# Fitting a nanobody to a Nudix hydrolase domain

How does a binder hold a surface where charged side chains lie among prolines and aromatic rings? Polar groups that give up water need new partners, while rings need something of the right shape to lie against. That is the problem posed by our target, a Nudix hydrolase domain-containing protein. All the structures and binding effects we discuss are computed, and none has been tested at the bench.

Our target is: MSTKPGIAAAIVVQDDRVLMVQRRVKEGELSWQFPAGEVEAGESPEAAAVRETAEEVGLTVKAVRPLGERVHPKTGRQMSYTACEVVSGTATVVDTEELAELAWITHEQISEFVPYGLFEPVQAYLDEQLLHE

Our starting nanobody is: EVQLVESGGGLVQPGGSLRLSCAASGFTFSSYGMSWVRQAPGKGLEWIGRIDVRGTTDYNPSLKSLVTISRDNSKNTLYLQMNSLRAEDTATYYCATVGYELGYFFYWYWGQGTTVTVSS

In silico complex, binder last:
């Protein structure tokens, strides 16, 4: 039983783009990822994804569906991913201590921002949402 | 299902060269980073290097001058070129899918390995 809280990520799609944030992950290192944070006691992963999106980028979103979960093999943390859609607001960097930048990226830009790939259910969801054919 | 199958191992003389292949199936190869790792007899795993989806490589500094990793996305194949082989390069060589999240690299699918023996 892990003593660390799980991490909930929000996969926020709008206008054929997905929201990414550039997070401070190690001393001096930045990494592009999704809005995310720790699941609080008594909180569902979906609720945490919604809350963290508001806290980090000021965007009100609603959960659409879970995309899946996995355990991070290096840290042992439970990771969950929730598809979200925008209800209101414009994304800006609110949590400047943790985030350096944000971007709405196209499907073609994923390899630039996430050069080692995404969790398969997340990639499949973005293939569905960001490619119109 | 995801499958990674290494090939190209065998016996090679010291100073020789060898190219290993890793055939991938069951996933979209071009969307994922890949890595080579080896295990000498009686030793732990030693990271050789990795290659991202755009072909950018990063190598173990102790091996950097001896190895080259490449990929051919049209053939779903990862390659490891090894030159100037020495007895200490005798090992089982594995390919693996590599991810990066929470500031850490990790491996989630592994091949069965191919054995390289460097001996006169």

We number sequentially along each chain, without an antibody numbering scheme. In the starting model, all three binding loops, CDR1 to CDR3, gather around the target's Tyr116, and CDR3 also reaches the target's Arg70 and His72. Each candidate makes one substitution in the parent sequence, meaning the best design so far.

Candidate 1. We begin in CDR1 with Ser31 to Met. The serine only brushes the target's Tyr116 and Gly117. The model says the interface is about as strong as before, so we keep serine. Methionine rests against the target's Gln123, while binder Phe106 loses contact with target Arg70, and perhaps the two changes cancel.

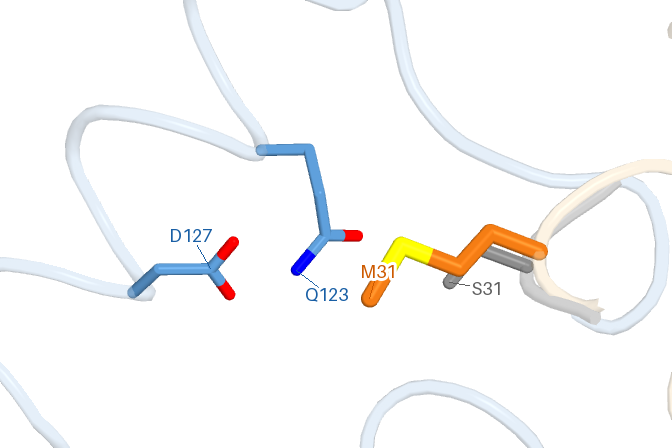
Ser31 to Met, with the old side chain gray, the new one orange, and target Gln123 and Asp127 blue. In every panel, a dashed line is a polar contact in that particular model; the text follows the consensus of the predictions, so the two can differ.

Candidate 2. Next is Gly99 to Met in CDR3, where glycine grazes the target's Tyr116. Of the two sequences, the better predicted binder is the variant, which becomes the parent sequence. Methionine lies against the target's Arg70 and Leu118. Binder Glu101 loses contact with target Met79, but binder Tyr104, Trp108 and Tyr109 gain contacts with target His72, Pro73 and Glu120, respectively. The flexible, nonpolar side chain probably fills a gap and helps seat the loop.

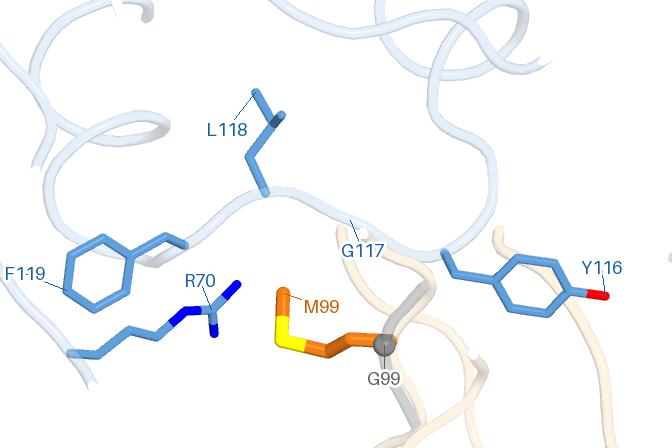
Gly99 to Met, with target Arg70, Tyr116 and Leu118.

Candidate 3. Leu102 to Tyr changes a CDR3 residue that sits against the target's His72 and Met79. With tyrosine, the binder is predicted to grip far worse, and leucine stays. The ring keeps Met79 but loses His72, and binder Arg54, Tyr100 and Tyr104 also shed contacts. Its bulk may disturb the wider fit.

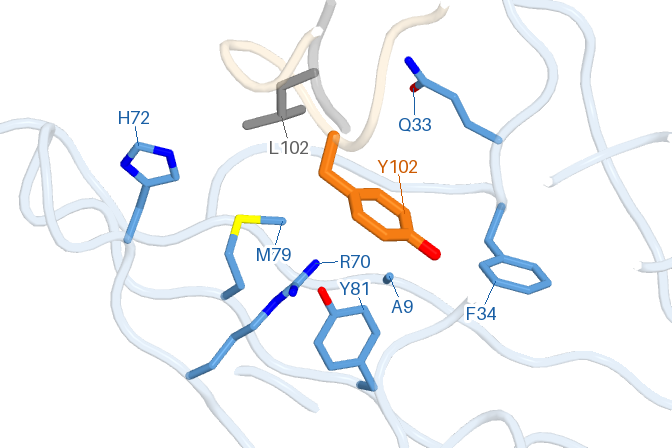
Leu102 to Tyr, with target His72, Met79 and Tyr81.

Candidate 4. Now take Tyr109 to Ala in CDR3. The tyrosine leans on the target's Glu120 and hydrogen-bonds to it. Introducing alanine is expected to lower binding, so we keep tyrosine. Alanine finds no lasting partner, and neighboring Trp108 comes away from target Arg70 and Pro73. This suggests that tyrosine both supplies a bond and supports its neighbor.

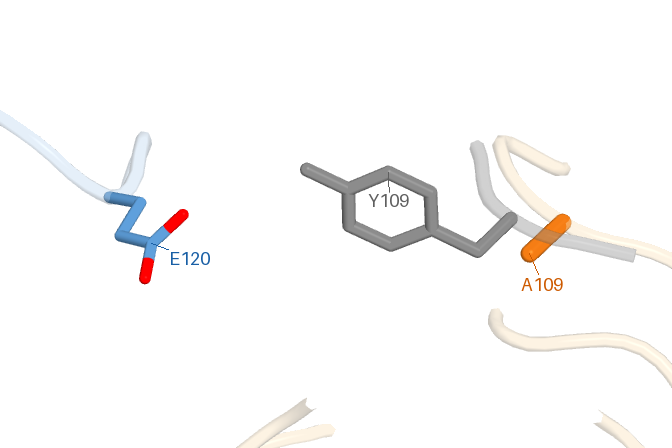
Tyr109 to Ala, with target Glu120.

Candidate 5. In CDR2 we try Arg50 to Ile, where arginine lies against the target's Tyr116. The binder carrying isoleucine underperforms the parent sequence in predicted binding and is set aside. Isoleucine still touches Tyr116, but binder Arg54 loses the target's Ser111 and Glu112, so the cost may fall elsewhere in the loop.

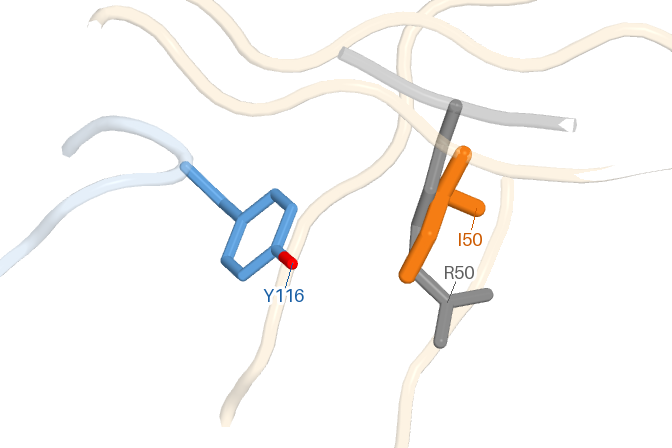
Arg50 to Ile, with target Tyr116.

Candidate 6. Glu101 to Asp shortens a CDR3 side chain by one carbon. On the target, the glutamate forms a salt bridge with Arg70, hydrogen-bonds to Tyr81, and meets His72 through packing and a backbone hydrogen bond. The result is a far looser predicted binder, so glutamate stays. Aspartate retains all these interactions, so the contacts do not explain the drop.

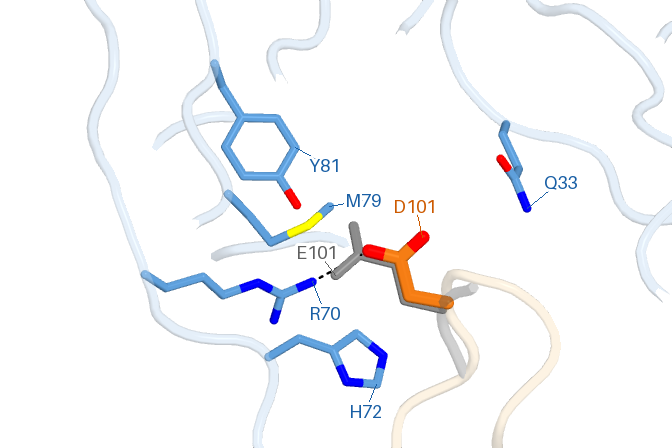
Glu101 to Asp, with target Arg70, His72 and Tyr81.

Candidate 7. Phe105 to Ile replaces a CDR3 ring that rests on the target's Tyr116. The model says this greatly weakens the interface, and we keep phenylalanine. The variant cannot be placed reliably on the target. Plausibly, a branched aliphatic side chain cannot reproduce the fit between two aromatic rings.

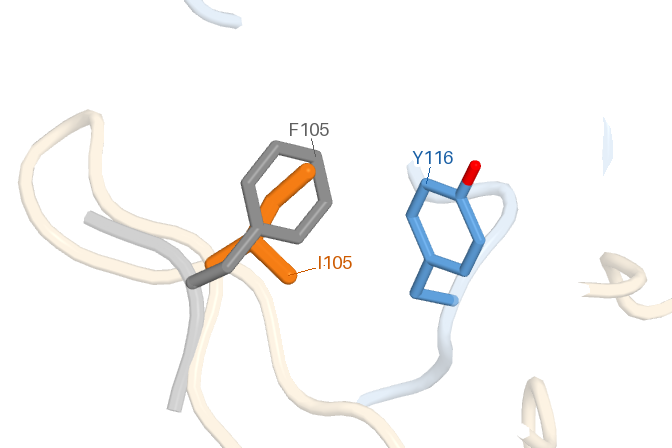
Phe105 to Ile, with target Tyr116.

Candidate 8. Back in CDR2 comes Arg54 to Gly. Arginine lies along the target's helical Ser111 and Glu112. Between parent and variant, the prediction favors the parent by a wide margin. Glycine holds no stable contact, and binder Tyr100 loses its hydrogen bond to target Glu29 and its packing on Tyr116. Lost surface and a floppier loop may both contribute.

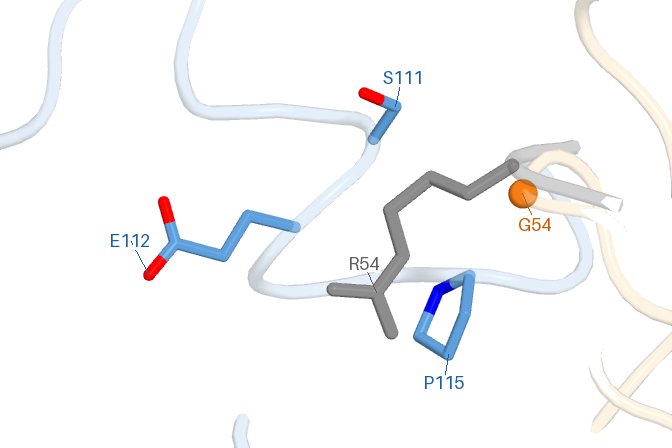
Arg54 to Gly, with target Ser111, Glu112 and Pro115.

Candidate 9. Next door is Val53 to Ala. Valine nestles against the target's Ser111 and Pro115, with a backbone-to-backbone hydrogen bond to the proline. With alanine, the modeled grip is much worse, so valine stays. Alanine loses those contacts and merely skims target Leu30. Valine's branches may hold the backbone where that bond can form.

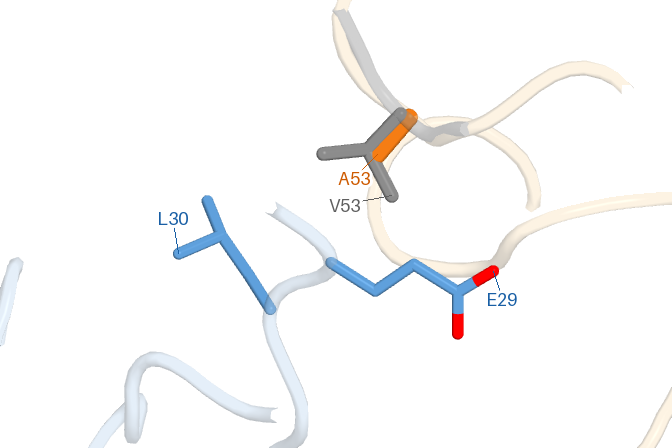
Val53 to Ala, with target Glu29 and Leu30 and the parent overlaid on the variant's pose.

Candidate 10. Tyr104 to Asn alters a CDR3 residue that covers the target's His72, Lys74 and Thr75. Introducing asparagine is predicted to lower binding sharply, and the parent sequence stands. No dependable bound arrangement emerges. We can only infer that a small amide is a poor stand-in for tyrosine here.

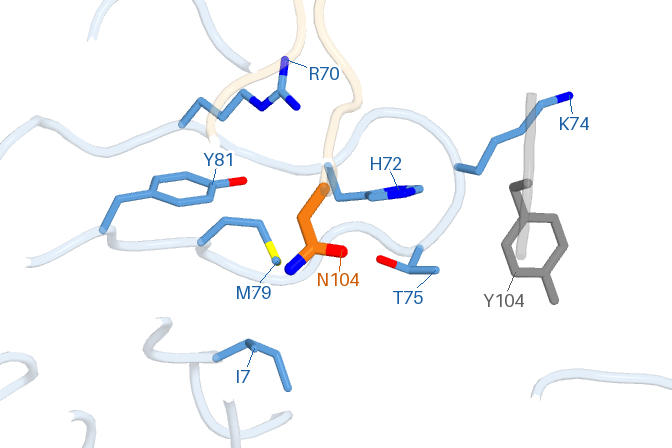
Tyr104 to Asn, overlaid on the parent's pose, with target His72, Lys74 and Thr75.

Candidate 11. Consider Val98 to Trp in CDR3, where valine touches the target's Tyr116. The binder carrying tryptophan falls far short of the parent sequence in computed binding and is dropped. Its position on the target is uncertain. The large indole probably needs more room than the crowded surroundings of Tyr116 allow.

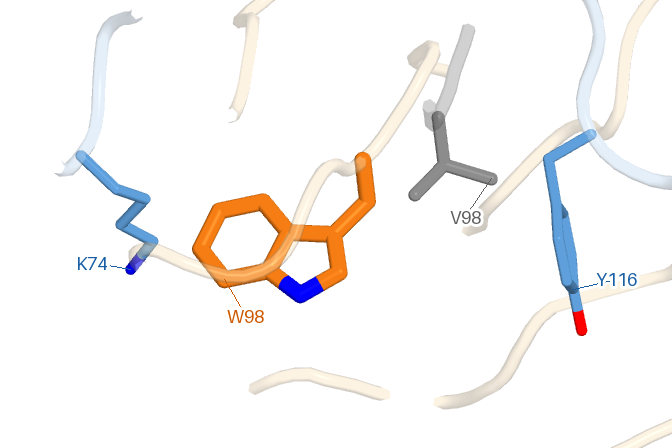
Val98 to Trp, overlaid on the parent's pose, with target Lys74 and Tyr116.

Candidate 12. Tyr104 to Phe removes just the hydroxyl from the ring lying on the target's His72, Lys74 and Thr75. This gives a much looser binder in the model, so tyrosine stays. The nanobody shifts, phenylalanine only grazes His72, and binder Arg54 and Tyr100 lose packing. The hydroxyl seems to matter, although the parent shows no hydrogen bond from it to the target.

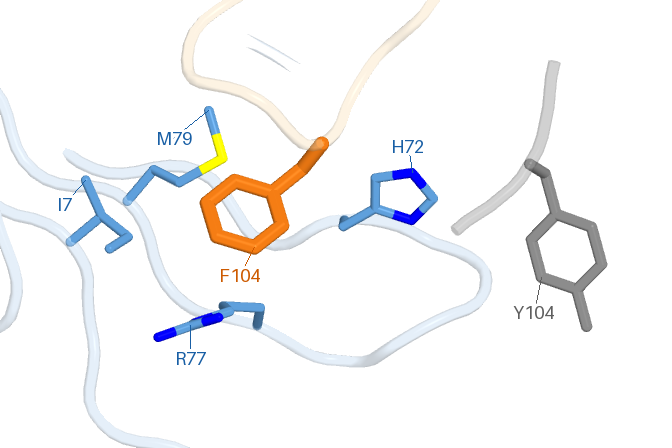
Tyr104 to Phe, with target His72, Arg77 and Met79 and the parent overlaid on the variant's pose.

Candidate 13. In CDR2, Asp52 to Trp replaces a small acid tucked against the target's Pro115 and Tyr116. The model says the interface becomes far weaker, and we keep aspartate. There is no trustworthy complex to inspect, but crowding against this target loop is a reasonable guess.

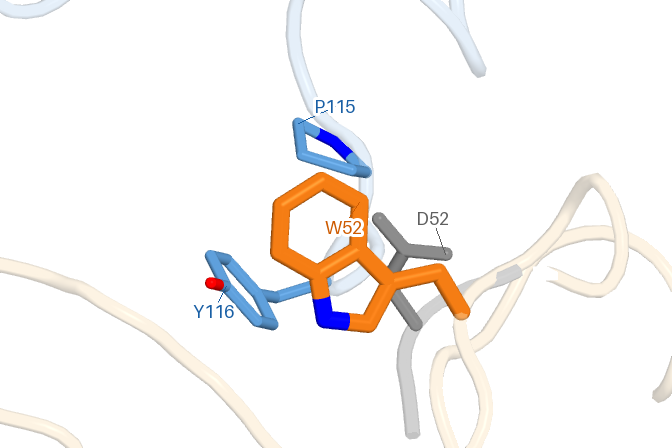
Asp52 to Trp, with target Pro115 and Tyr116.

Candidate 14. Tyr104 to Glu puts a negative charge where the ring meets the target's His72, Lys74 and Thr75. Of the two, the parent sequence is by far the better predicted binder, and it stays. The variant docks differently, with glutamate just brushing target Lys4 and Thr75. Apparently, a possible charge pair with Lys74 cannot replace tyrosine's fit.

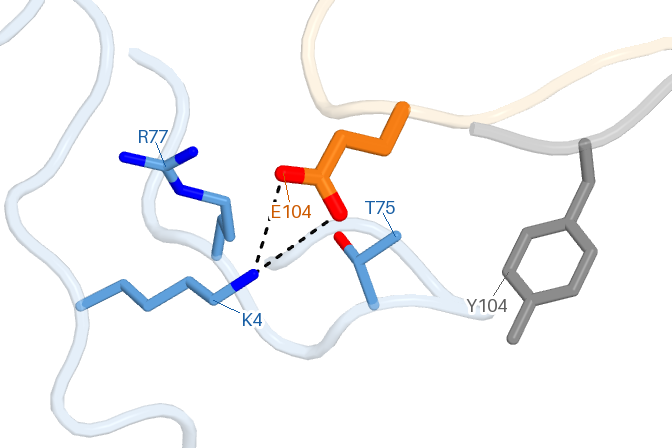
Tyr104 to Glu, with target Lys4, Thr75 and Arg77 and the parent overlaid on the variant's pose.

Candidate 15. We return to CDR1 for Ser31 to Asn, where serine lightly touches the target's Tyr116 and Gly117. With asparagine, the binder is predicted to grip better, and it becomes the parent sequence. Asparagine skims the same residues and also target Gln123. An amide may suit this polar edge, but such faint contacts hardly explain the gain.

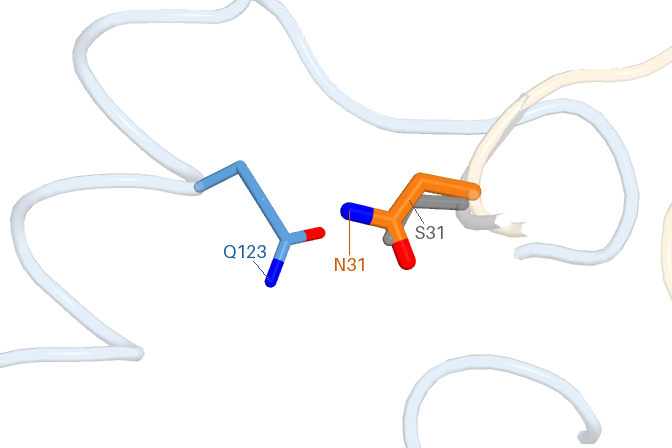
Ser31 to Asn, with target Gln123.

Candidate 16. On this new parent we revisit Glu101 to Asp, with glutamate still engaging the target's Arg70, His72 and Tyr81. Introducing aspartate is expected to lower binding, so glutamate stays. The salt bridge and His72 contacts survive, but the hydrogen bond to Tyr81 goes. Since candidate 6 kept that bond and still fell, shorter reach may be the common cause.

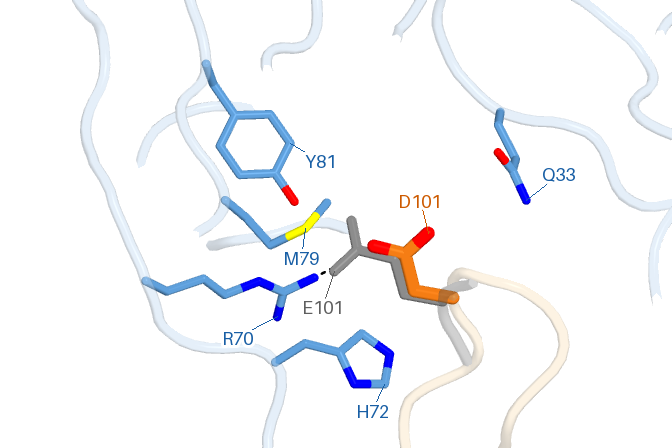
Glu101 to Asp, with target Arg70, His72 and Tyr81.

Candidate 17. Glu101 to Gly removes the side chain that reaches the target's Arg70, His72 and Tyr81. The resulting binder is predicted to be far looser than the parent sequence and is set aside. The model finds no convincing placement, probably because the carboxylate is gone and the loop is freer to move.

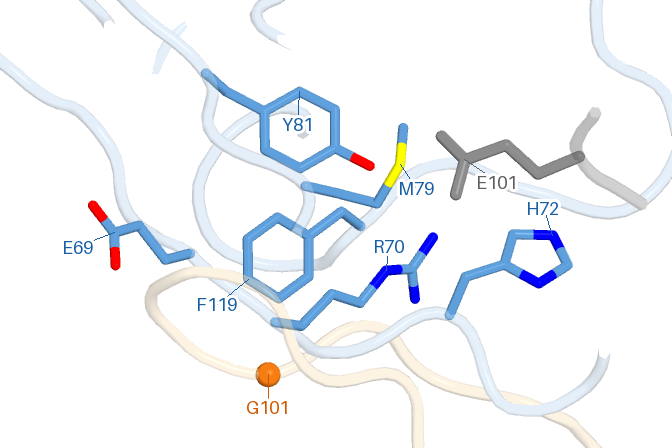
Glu101 to Gly, overlaid on the parent's pose, with target Arg70, His72 and Tyr81.

The best design overall is candidate 15, carrying Gly99 to Met and Ser31 to Asn. Its interface is modeled with confidence, and its predicted binding is far better than that of the starting nanobody.

Its sequence is: EVQLVESGGGLVQPGGSLRLSCAASGFTFSNYGMSWVRQAPGKGLEWIGRIDVRGTTDYNPSLKSLVTISRDNSKNTLYLQMNSLRAEDTATYYCATVMYELGYFFYWYWGQGTTVTVSS

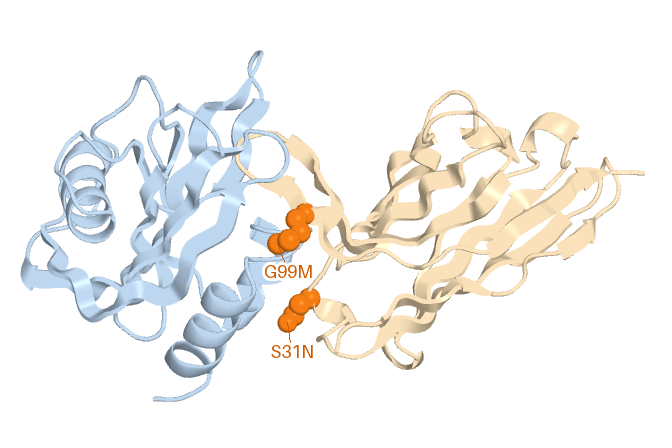
The whole final complex, with the target pale blue, the binder pale orange, and binder Asn31 and Met99 as orange spheres.

So what does this target want? Around its Pro115 and Tyr116, the predictions favor a closely fitted collar of binder residues: compact Asp52 and Val98, branched Val53, aromatic Phe105, and the long side chains of Arg50 and Arg54. Around its Arg70 and His72, they favor a full-length glutamate at binder position 101, leucine at 102, and tyrosine, hydroxyl included, at 104. Binder Tyr109 adds a hydrogen bond to target Glu120.

The predicted gains come where the starting binder makes little contact, with a flexible nonpolar side chain at 99 and a small amide at 31. Where contact is already close, the predictions advise against trimming side chains, adding large rings, or assuming that a near chemical relative will serve as well.